# Mutations in a nanobody designed against a bacterial PIN domain protein

The starting design was a 118-residue nanobody modelled against a mostly helical surface of a bacterial PIN domain-containing protein, which it met with its framework, CDR2 and CDR3. All structures and binding effects described here were computed rather than measured.

Target sequence: MKNTLVDAGPLIALFDKDDIYHKQMLEFLKSYNCHLYTTWPVITETLYVLSFSTEVQLDFLSWLDRGGLRVLNFDQNILKRVIDLTKKYNDLAADFADASLVAVAEREDIKDIVSIDSDFNLYQTKKGTFLNNIFISS

Starting nanobody, numbered sequentially along the chain: QWQLVESGGGLVQAGGSLRLSCTASGFPVSTNPMGWYRQTAGNEREWVAFIFFSGNTDYADSVKGRFTISRDNAKNTVYLQMNSLKPEDTAVYYCATLLGSDDPDSSWGQGTPVTVSS

Predicted complex (target, then binder):
């Protein structure tokens, strides 16, 4: 089992049946043996986008509560790193959720991400590496 | 350790109906996302339908209006009612849950084969 980060896009796709990646995400989740991790900024973004339906939000929260996804701790050291990443990548309009994922990836030495957004190939970790997007290749 | 057992498959003429069953043990179907996948020879498994904690249901475009997913919490069982069956619905049908991330193996059962003759 590989430790893998997940961004808001795939989580929205999983729970919004009108999302163009909905079927692909349901099939990916059952075909890939990985432990999924995220951050509370990503959870908040997901819930905001799912605000069209309280039932859908509850389905997501219930899945989270049952262990479908693990949320990594966001401490002061992560905040300091998010500040540095925001300064470094201000021209890419990186949001708080993106920066939080890069920061925890560095702390946990996680190399893989599930994202619909190809721009994660642009954010460099402290070690000079990039997160490997396993959902949308290249 | 949890387990899913599928049943109810068989041979049916196009336009006919079948009801598939999936009985869970080791966890309640009422509190977990439950659903169905299907697989034809030489292809990857394809999502068919899901039912979520809220009772909200969701279907692949290819089966919308023809298939209905439901659950019976007292029997810890999920059903797939398949109506207006087409030859392209021919597949092995597998029950699934989105939980089980600790299981390094596929938690797929043996499946239940469905054949729709023209």
């Amino acid at each position: 089992m590989k430790n893998t980060l997940v961004d808001a896009g795939p989580l929205i796709a999983l729970f919004d049946k009108d999302d163009i990646y909905h079927k692909q995400m349901l099939e990916f989740l059952k075909s890939y043996n990985c432990h999924l991790y995220t951050t509370w900024p990503v959870i908040t973004e997901t819930l905001y986008v799912l605000s069209f339906s309280t039932e859908v939000q509850l389905d997501f929260l219930s899945w989270l509560d049952r262990g479908g996804l693990r949320v990594l701790n966001f401490d002061q050291n992560i905040l300091k790193r998010v500040i540095d990443l925001t300064k470094k990548y201000n021209d890419l309009a990186a949001d708080f959720a993106d920066a939080s994922l890069v920061a925890v990836a560095e702390r946990e030495d996680i190399k893989d991400i599930v994202s619909i957004d190809s721009d994660f190939n642009l954010y460099q970790t402290k070690k000079g590496t990039f997160l490997n997007n396993i959902f949308i290749s290249s | 350790q949890w387990q899913l057992v599928e049943s109810g498959g068989g041979l049916v003429q196009a336009g006919g109906s079948l009801r598939l069953s999936c009985t869970a043990s080791g966890f309640p179907v009422s509190t977990n996302p439950m659903g169905w996948y299907r697989q034809t020879a030489g292809n990857e498994r394809e999502w068919v339908a899901f039912i979520f904690f809220s009772g909200n249901t969701d279907y692949a475009d290819s089966v919308k209006g023809r298939f209905t997913i439901s659950r019976d919490n007292a029997k810890n069982t999920v059903y797939l009612q398949m109506n207006s069956l087409k030859p392209e619905d021919t597949a092995v049908y597998y029950c699934a849950t989105l939980l089980g991330s600790d299981d390094p193996d596929s938690s797929w059962g043996q499946g239940t084969p469905v054949t729709v003759s023209s």

Framework residues Tyr37, Glu46, Trp47 and Trp108 lay along the target's helical stretch from His22 to Lys30. In CDR2, Phe52 rested on target Phe15 and Asp59, and Ser54 hydrogen-bonded to that aspartate. In CDR3, Leu98 contacted target Leu29 and Trp63, while Leu99 lay against target Arg66.

1. As a variant of the starting design, L99E was predicted to be a far weaker binder. Leu99 had packed against target Arg66, and although glutamate could in principle pair with arginine, the mutant could not be placed reliably. This suggested a need for nonpolar contact. The starting nanobody remained the working design.

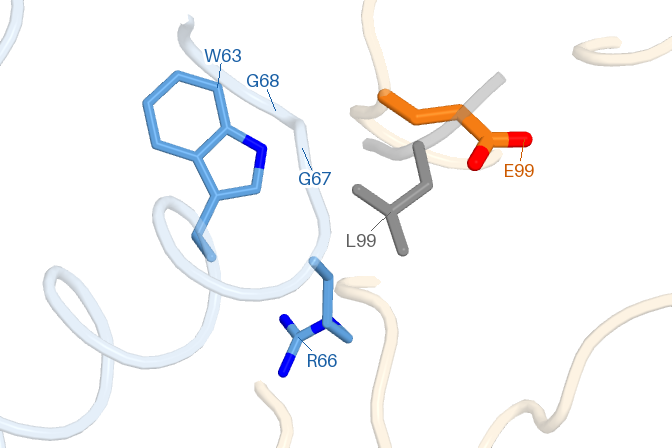
L99E near target Trp63, Arg66 and Gly67, with the old side chain gray, the new one orange and target residues blue. Dashes in these pictures mark polar contacts in a single prediction; the discussion ignores those that don't recur across predictions.

2. With N56R, the predicted complex was far more stable. Asn56 had only grazed the target, whereas arginine formed a salt bridge with target Asp59, hydrogen-bonded to the Phe15 backbone and lay against Glu55 and Val56. Its length and positive charge probably suited this acidic patch. The mutation entered the working design.

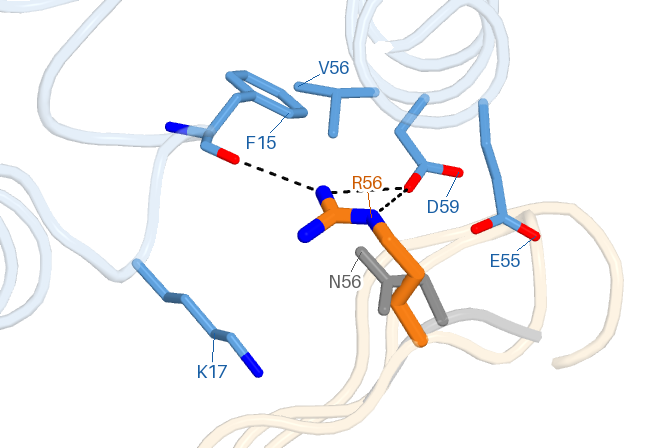
N56R beside target Phe15, Glu55, Val56 and Asp59.

3. Variant N32W+D58Y+L99D behaved in the model as a severely compromised binder and was discarded. No dependable binding arrangement emerged. Binder Asp58 had hydrogen-bonded to target His22, and an acid again replaced Leu99, as in design 1, but no single mutation could be blamed.

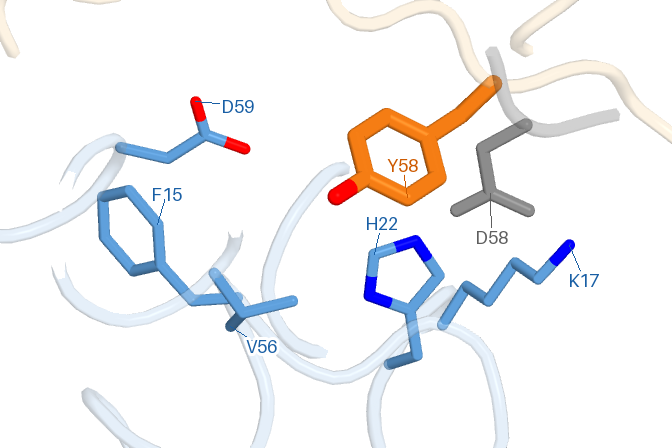
D58Y near target Lys17 and His22.

4. When S54Q was introduced, predicted binding was greatly weakened. Glutamine still touched target Glu55 but lost the backbone and side-chain hydrogen bonds that serine had made to target Asp59. It was probably too long to preserve that geometry, and Ser54 stayed.

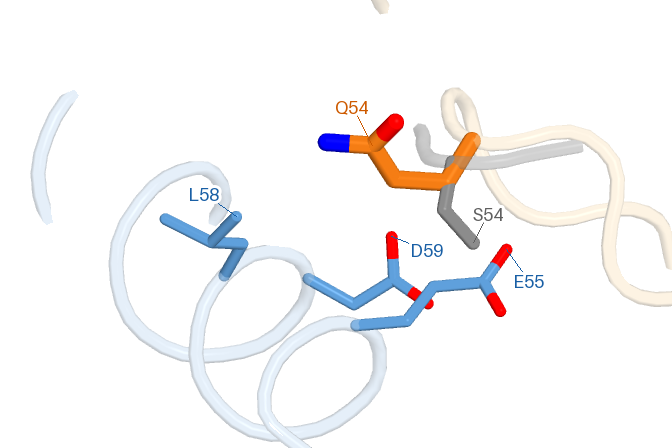
S54Q beside target Glu55, Leu58 and Asp59.

5. The T31D+P33I+G100T variant was predicted to perform better than the working design, and replaced it. Asp31 turned a marginal contact with target Arg66 into a salt bridge. Ile33 kept proline's contact with target Trp63 and also reached Phe15, while binder position 100 made no steady contact either way. Charge pairing or added nonpolar packing could have supplied the gain.

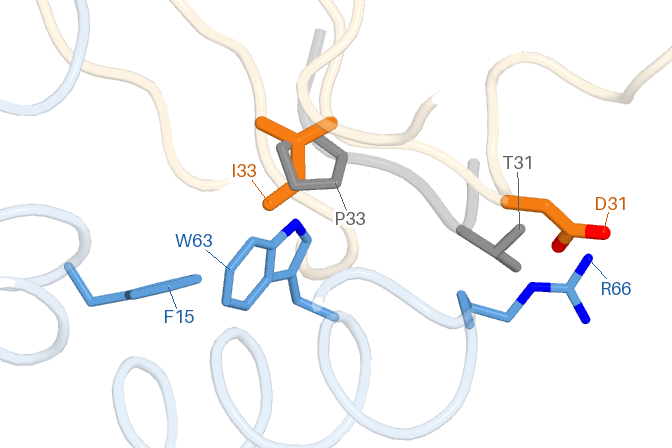
P33I and T31D with target Phe15, Trp63 and Arg66.

6. As a variant of the new working design, I33T+R56K+A96L was a far weaker predicted binder and was rejected. It altered both the isoleucine on target Phe15 and Trp63 and the arginine paired with target Asp59, while adding bulk near target Lys30. Its placement was too uncertain to show which change mattered.

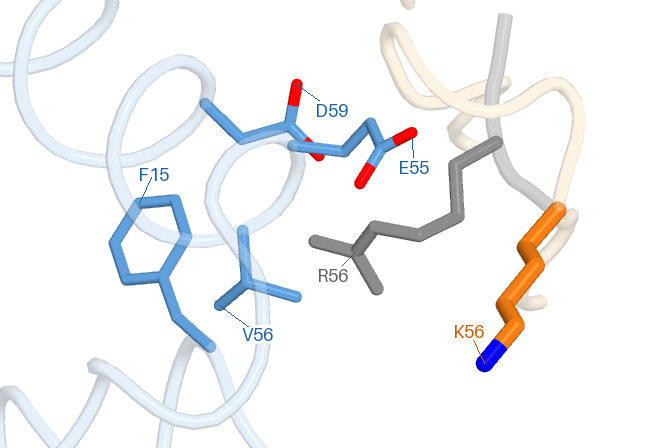
R56K near target Phe15, Val56 and Asp59.

7. Once the binder acquired F53S+L98M, the modelled complex was much less stable. Phe53 had spread across target Asp59, Ser62, Trp63 and Arg66, whereas serine offered only hydrogen bonding to Asp59. Met98 gained a backbone hydrogen bond to target Trp63 but lost leucine's contact with Leu26. Either loss of packing may have contributed, and neither mutation was kept.

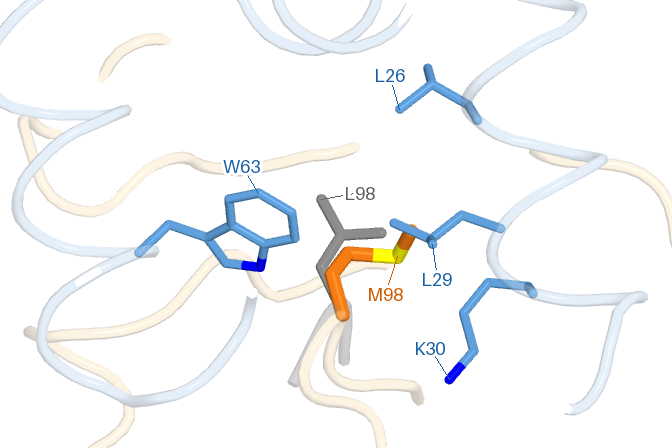
L98M among target Leu26, Leu29, Lys30 and Trp63.

8. Variant L98V behaved as a badly compromised binder in the prediction. Leucine had lain against target Leu26, Leu29 and Lys30, while valine merely brushed Lys30. The shorter side chain apparently could not span the gap to this helix, so Leu98 stayed.

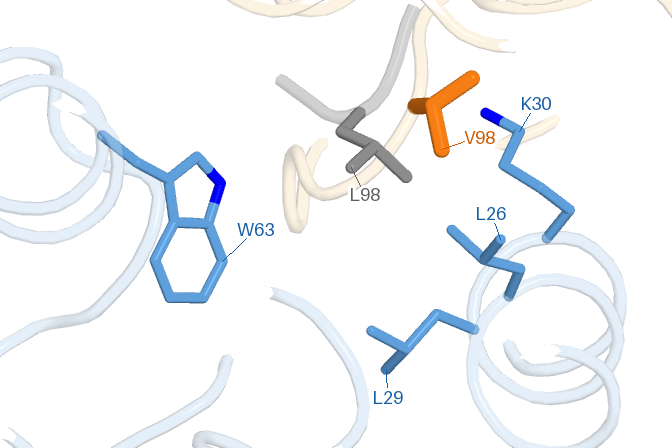
L98V facing target Leu26, Leu29 and Lys30.

9. When F52S+F53H+S54H was introduced, computed binding was sharply weakened. Ser52 and His54 both hydrogen-bonded to target Asp59, but position 52 lost target Phe15, and positions 53 and 54 lost their backbone bonds to Asp59. His53 retained packing against target Ser62 and Trp63. The polar side chains seemingly could not compensate, and the design was dropped.

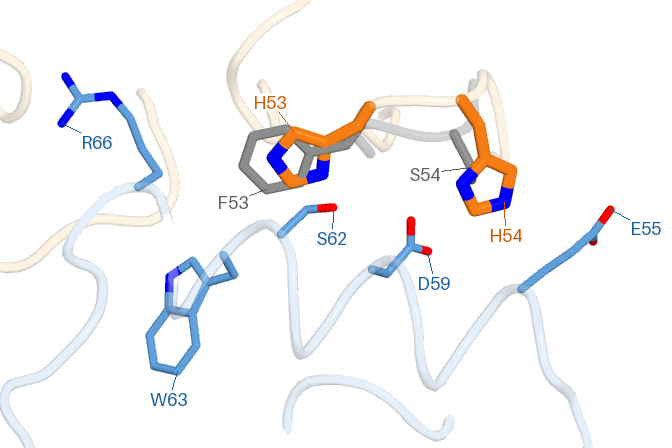
F53H and S54H near target Asp59, Ser62 and Trp63.

10. The L98I variant was predicted to perform far worse than the working design and was set aside. Isoleucine kept target Leu29 and gained a backbone hydrogen bond to Trp63, but lost Leu26 and Lys30. Binder Glu46 also lost its salt bridge to target Lys23. Since leucine and isoleucine are isomers, shape appeared to matter beyond hydrophobicity.

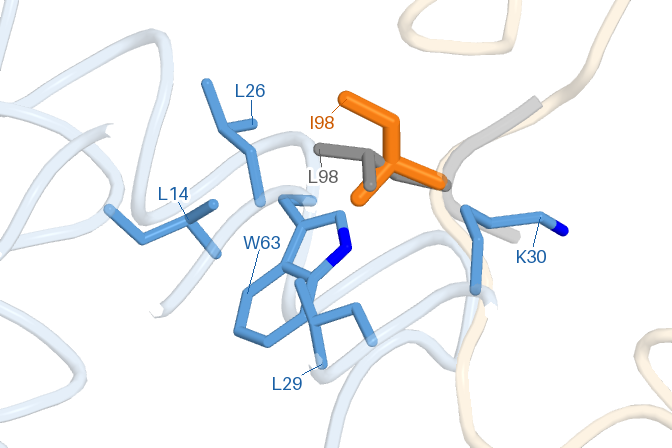
L98I among target Leu26, Leu29, Lys30 and Trp63.

11. As a variant of the working design, F52K+L98W was expected to be a far weaker binder and was not retained. The model found no trustworthy position for it. A charge beside target Phe15 or an oversized ring against target Leu26 and Leu29 could have been responsible.

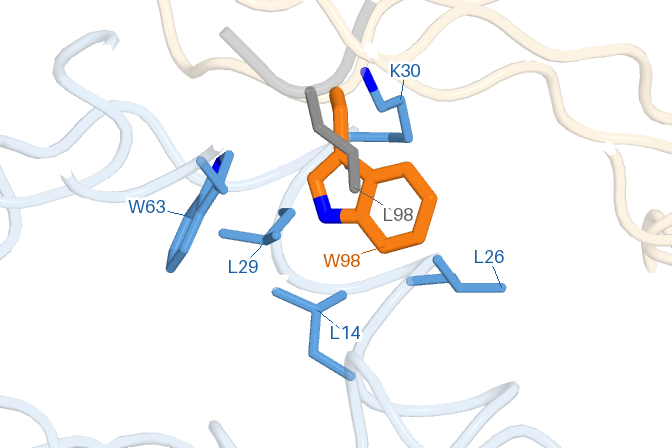
L98W near target Leu26, Leu29 and Trp63.

12. With D31S+F52Y, the predicted complex was about as stable as before, and the working design was unchanged. Tyrosine preserved phenylalanine's contacts with target Phe15 and Asp59, while Ser31 gave up the salt bridge to target Arg66. That bridge therefore seemed dispensable, unless other changes offset its loss.

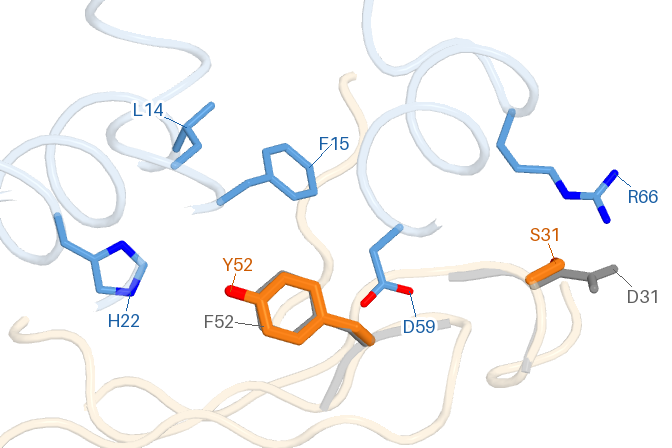
F52Y and D31S with target Phe15, Asp59 and Arg66.

13. Variant F52S behaved in the model as a compromised binder and was rejected. Serine hydrogen-bonded to target Asp59 but no longer reached Phe15, and binder Phe53 lost its backbone bond to target Asp59. Together with design 12, this pointed to a preference for an aromatic ring at position 52.

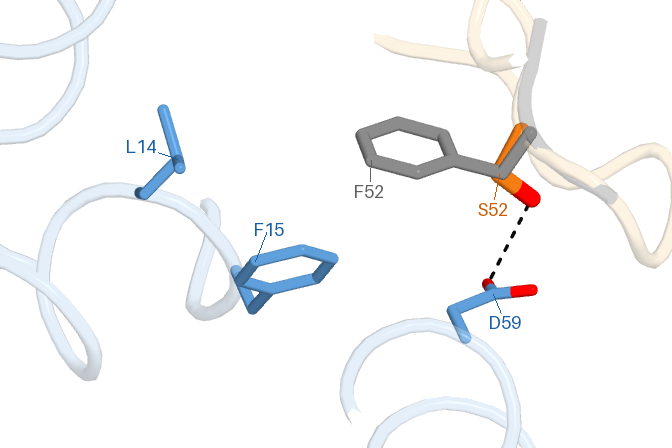
F52S beside target Leu14, Phe15 and Asp59.

14. When F52Y+S54T+P104D was introduced, predicted binding was essentially unchanged. Tyr52 again kept the ring's contacts, and Thr54 preserved serine's hydrogen bonds to target Asp59 while also packing against it. Asp104 lost proline's contacts with target Met1 and Asn33. Gains and losses may have cancelled, and the set was not adopted.

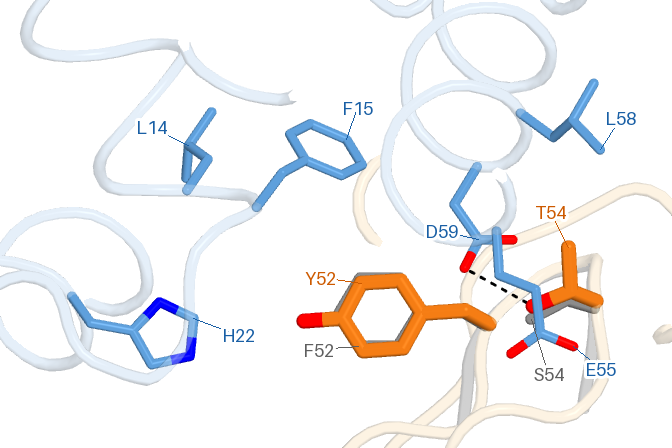
S54T and F52Y near target Phe15, Glu55 and Asp59.

15. The A96Y+L99Q variant performed far worse than the working design in the prediction and was discarded. Gln99 exchanged leucine's packing against target Trp63, Arg66 and Gly67 for a hydrogen bond to the Arg66 backbone. Tyr96, like alanine, hardly met the target, and binder Glu46 lost its salt bridge to target Lys23. The result fitted a nonpolar preference at position 99 without isolating it.

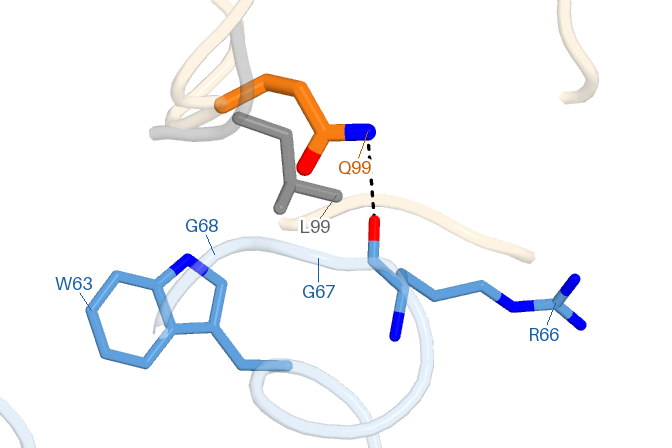
L99Q beside target Trp63, Arg66 and Gly67.

16. As a variant of the working design, S54T+D58T was predicted to be a stronger binder, and both mutations were kept. Thr54 again added packing against target Asp59 with its hydrogen bonds intact. Thr58 maintained aspartate's hydrogen bond to target His22 and added contact with Lys17, while binder Arg56 regained a bond to the target Phe15 backbone lost in design 5. Threonine's methyl groups may have tightened the fit, though neither mutation was tested alone.

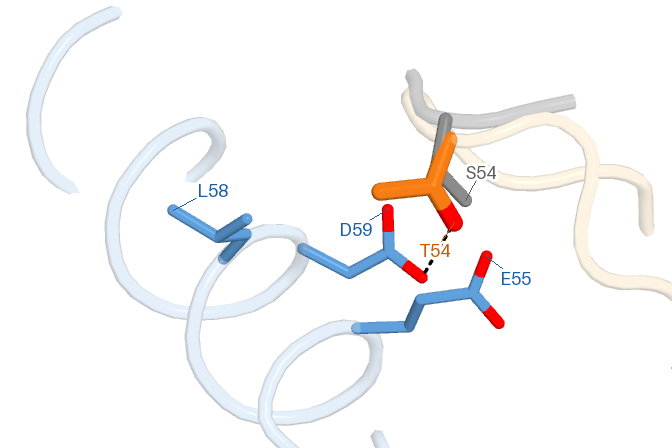
S54T beside target Glu55, Leu58 and Asp59.

Design 16, carrying T31D+P33I+S54T+N56R+D58T+G100T, was the best overall. It was predicted to bind far better than the starting nanobody, with a confidently modelled interface.

Final sequence: QWQLVESGGGLVQAGGSLRLSCTASGFPVSDNIMGWYRQTAGNEREWVAFIFFTGRTTYADSVKGRFTISRDNAKNTVYLQMNSLKPEDTAVYYCATLLTSDDPDSSWGQGTPVTVSS

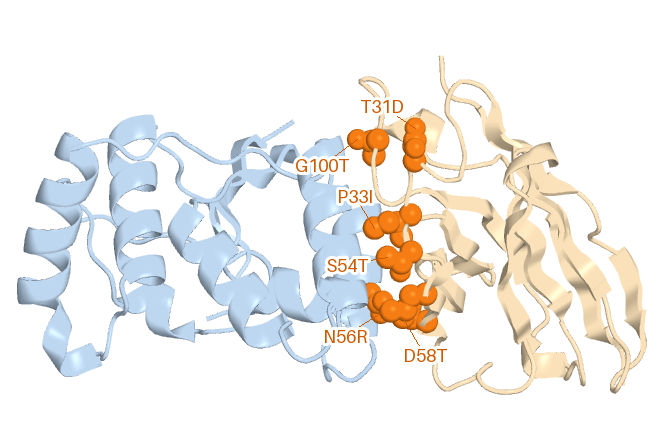
The final complex, with the target pale blue, the binder pale orange and side chains that differ from the start as orange spheres.

The predictions favored a binder that surrounded target Asp59 with CDR2: aromatic rings at binder positions 52 and 53, a small hydroxyl-bearing residue at 54 and arginine at 56. They also favored leucine at 98, against target Leu26 and Leu29, and at 99, against target Trp63, Arg66 and Gly67. Binder Ile33 and Thr58 belonged to improved combinations, as did Asp31, whose salt bridge appeared optional. Framework Tyr37, Glu46, Trp47 and Trp108 supported the interface but were never varied. The changes to avoid, by these predictions, were replacing the CDR2 rings with serine, lengthening position 54 to glutamine, shortening or reshaping Leu98, and making position 99 acidic or, less certainly, polar.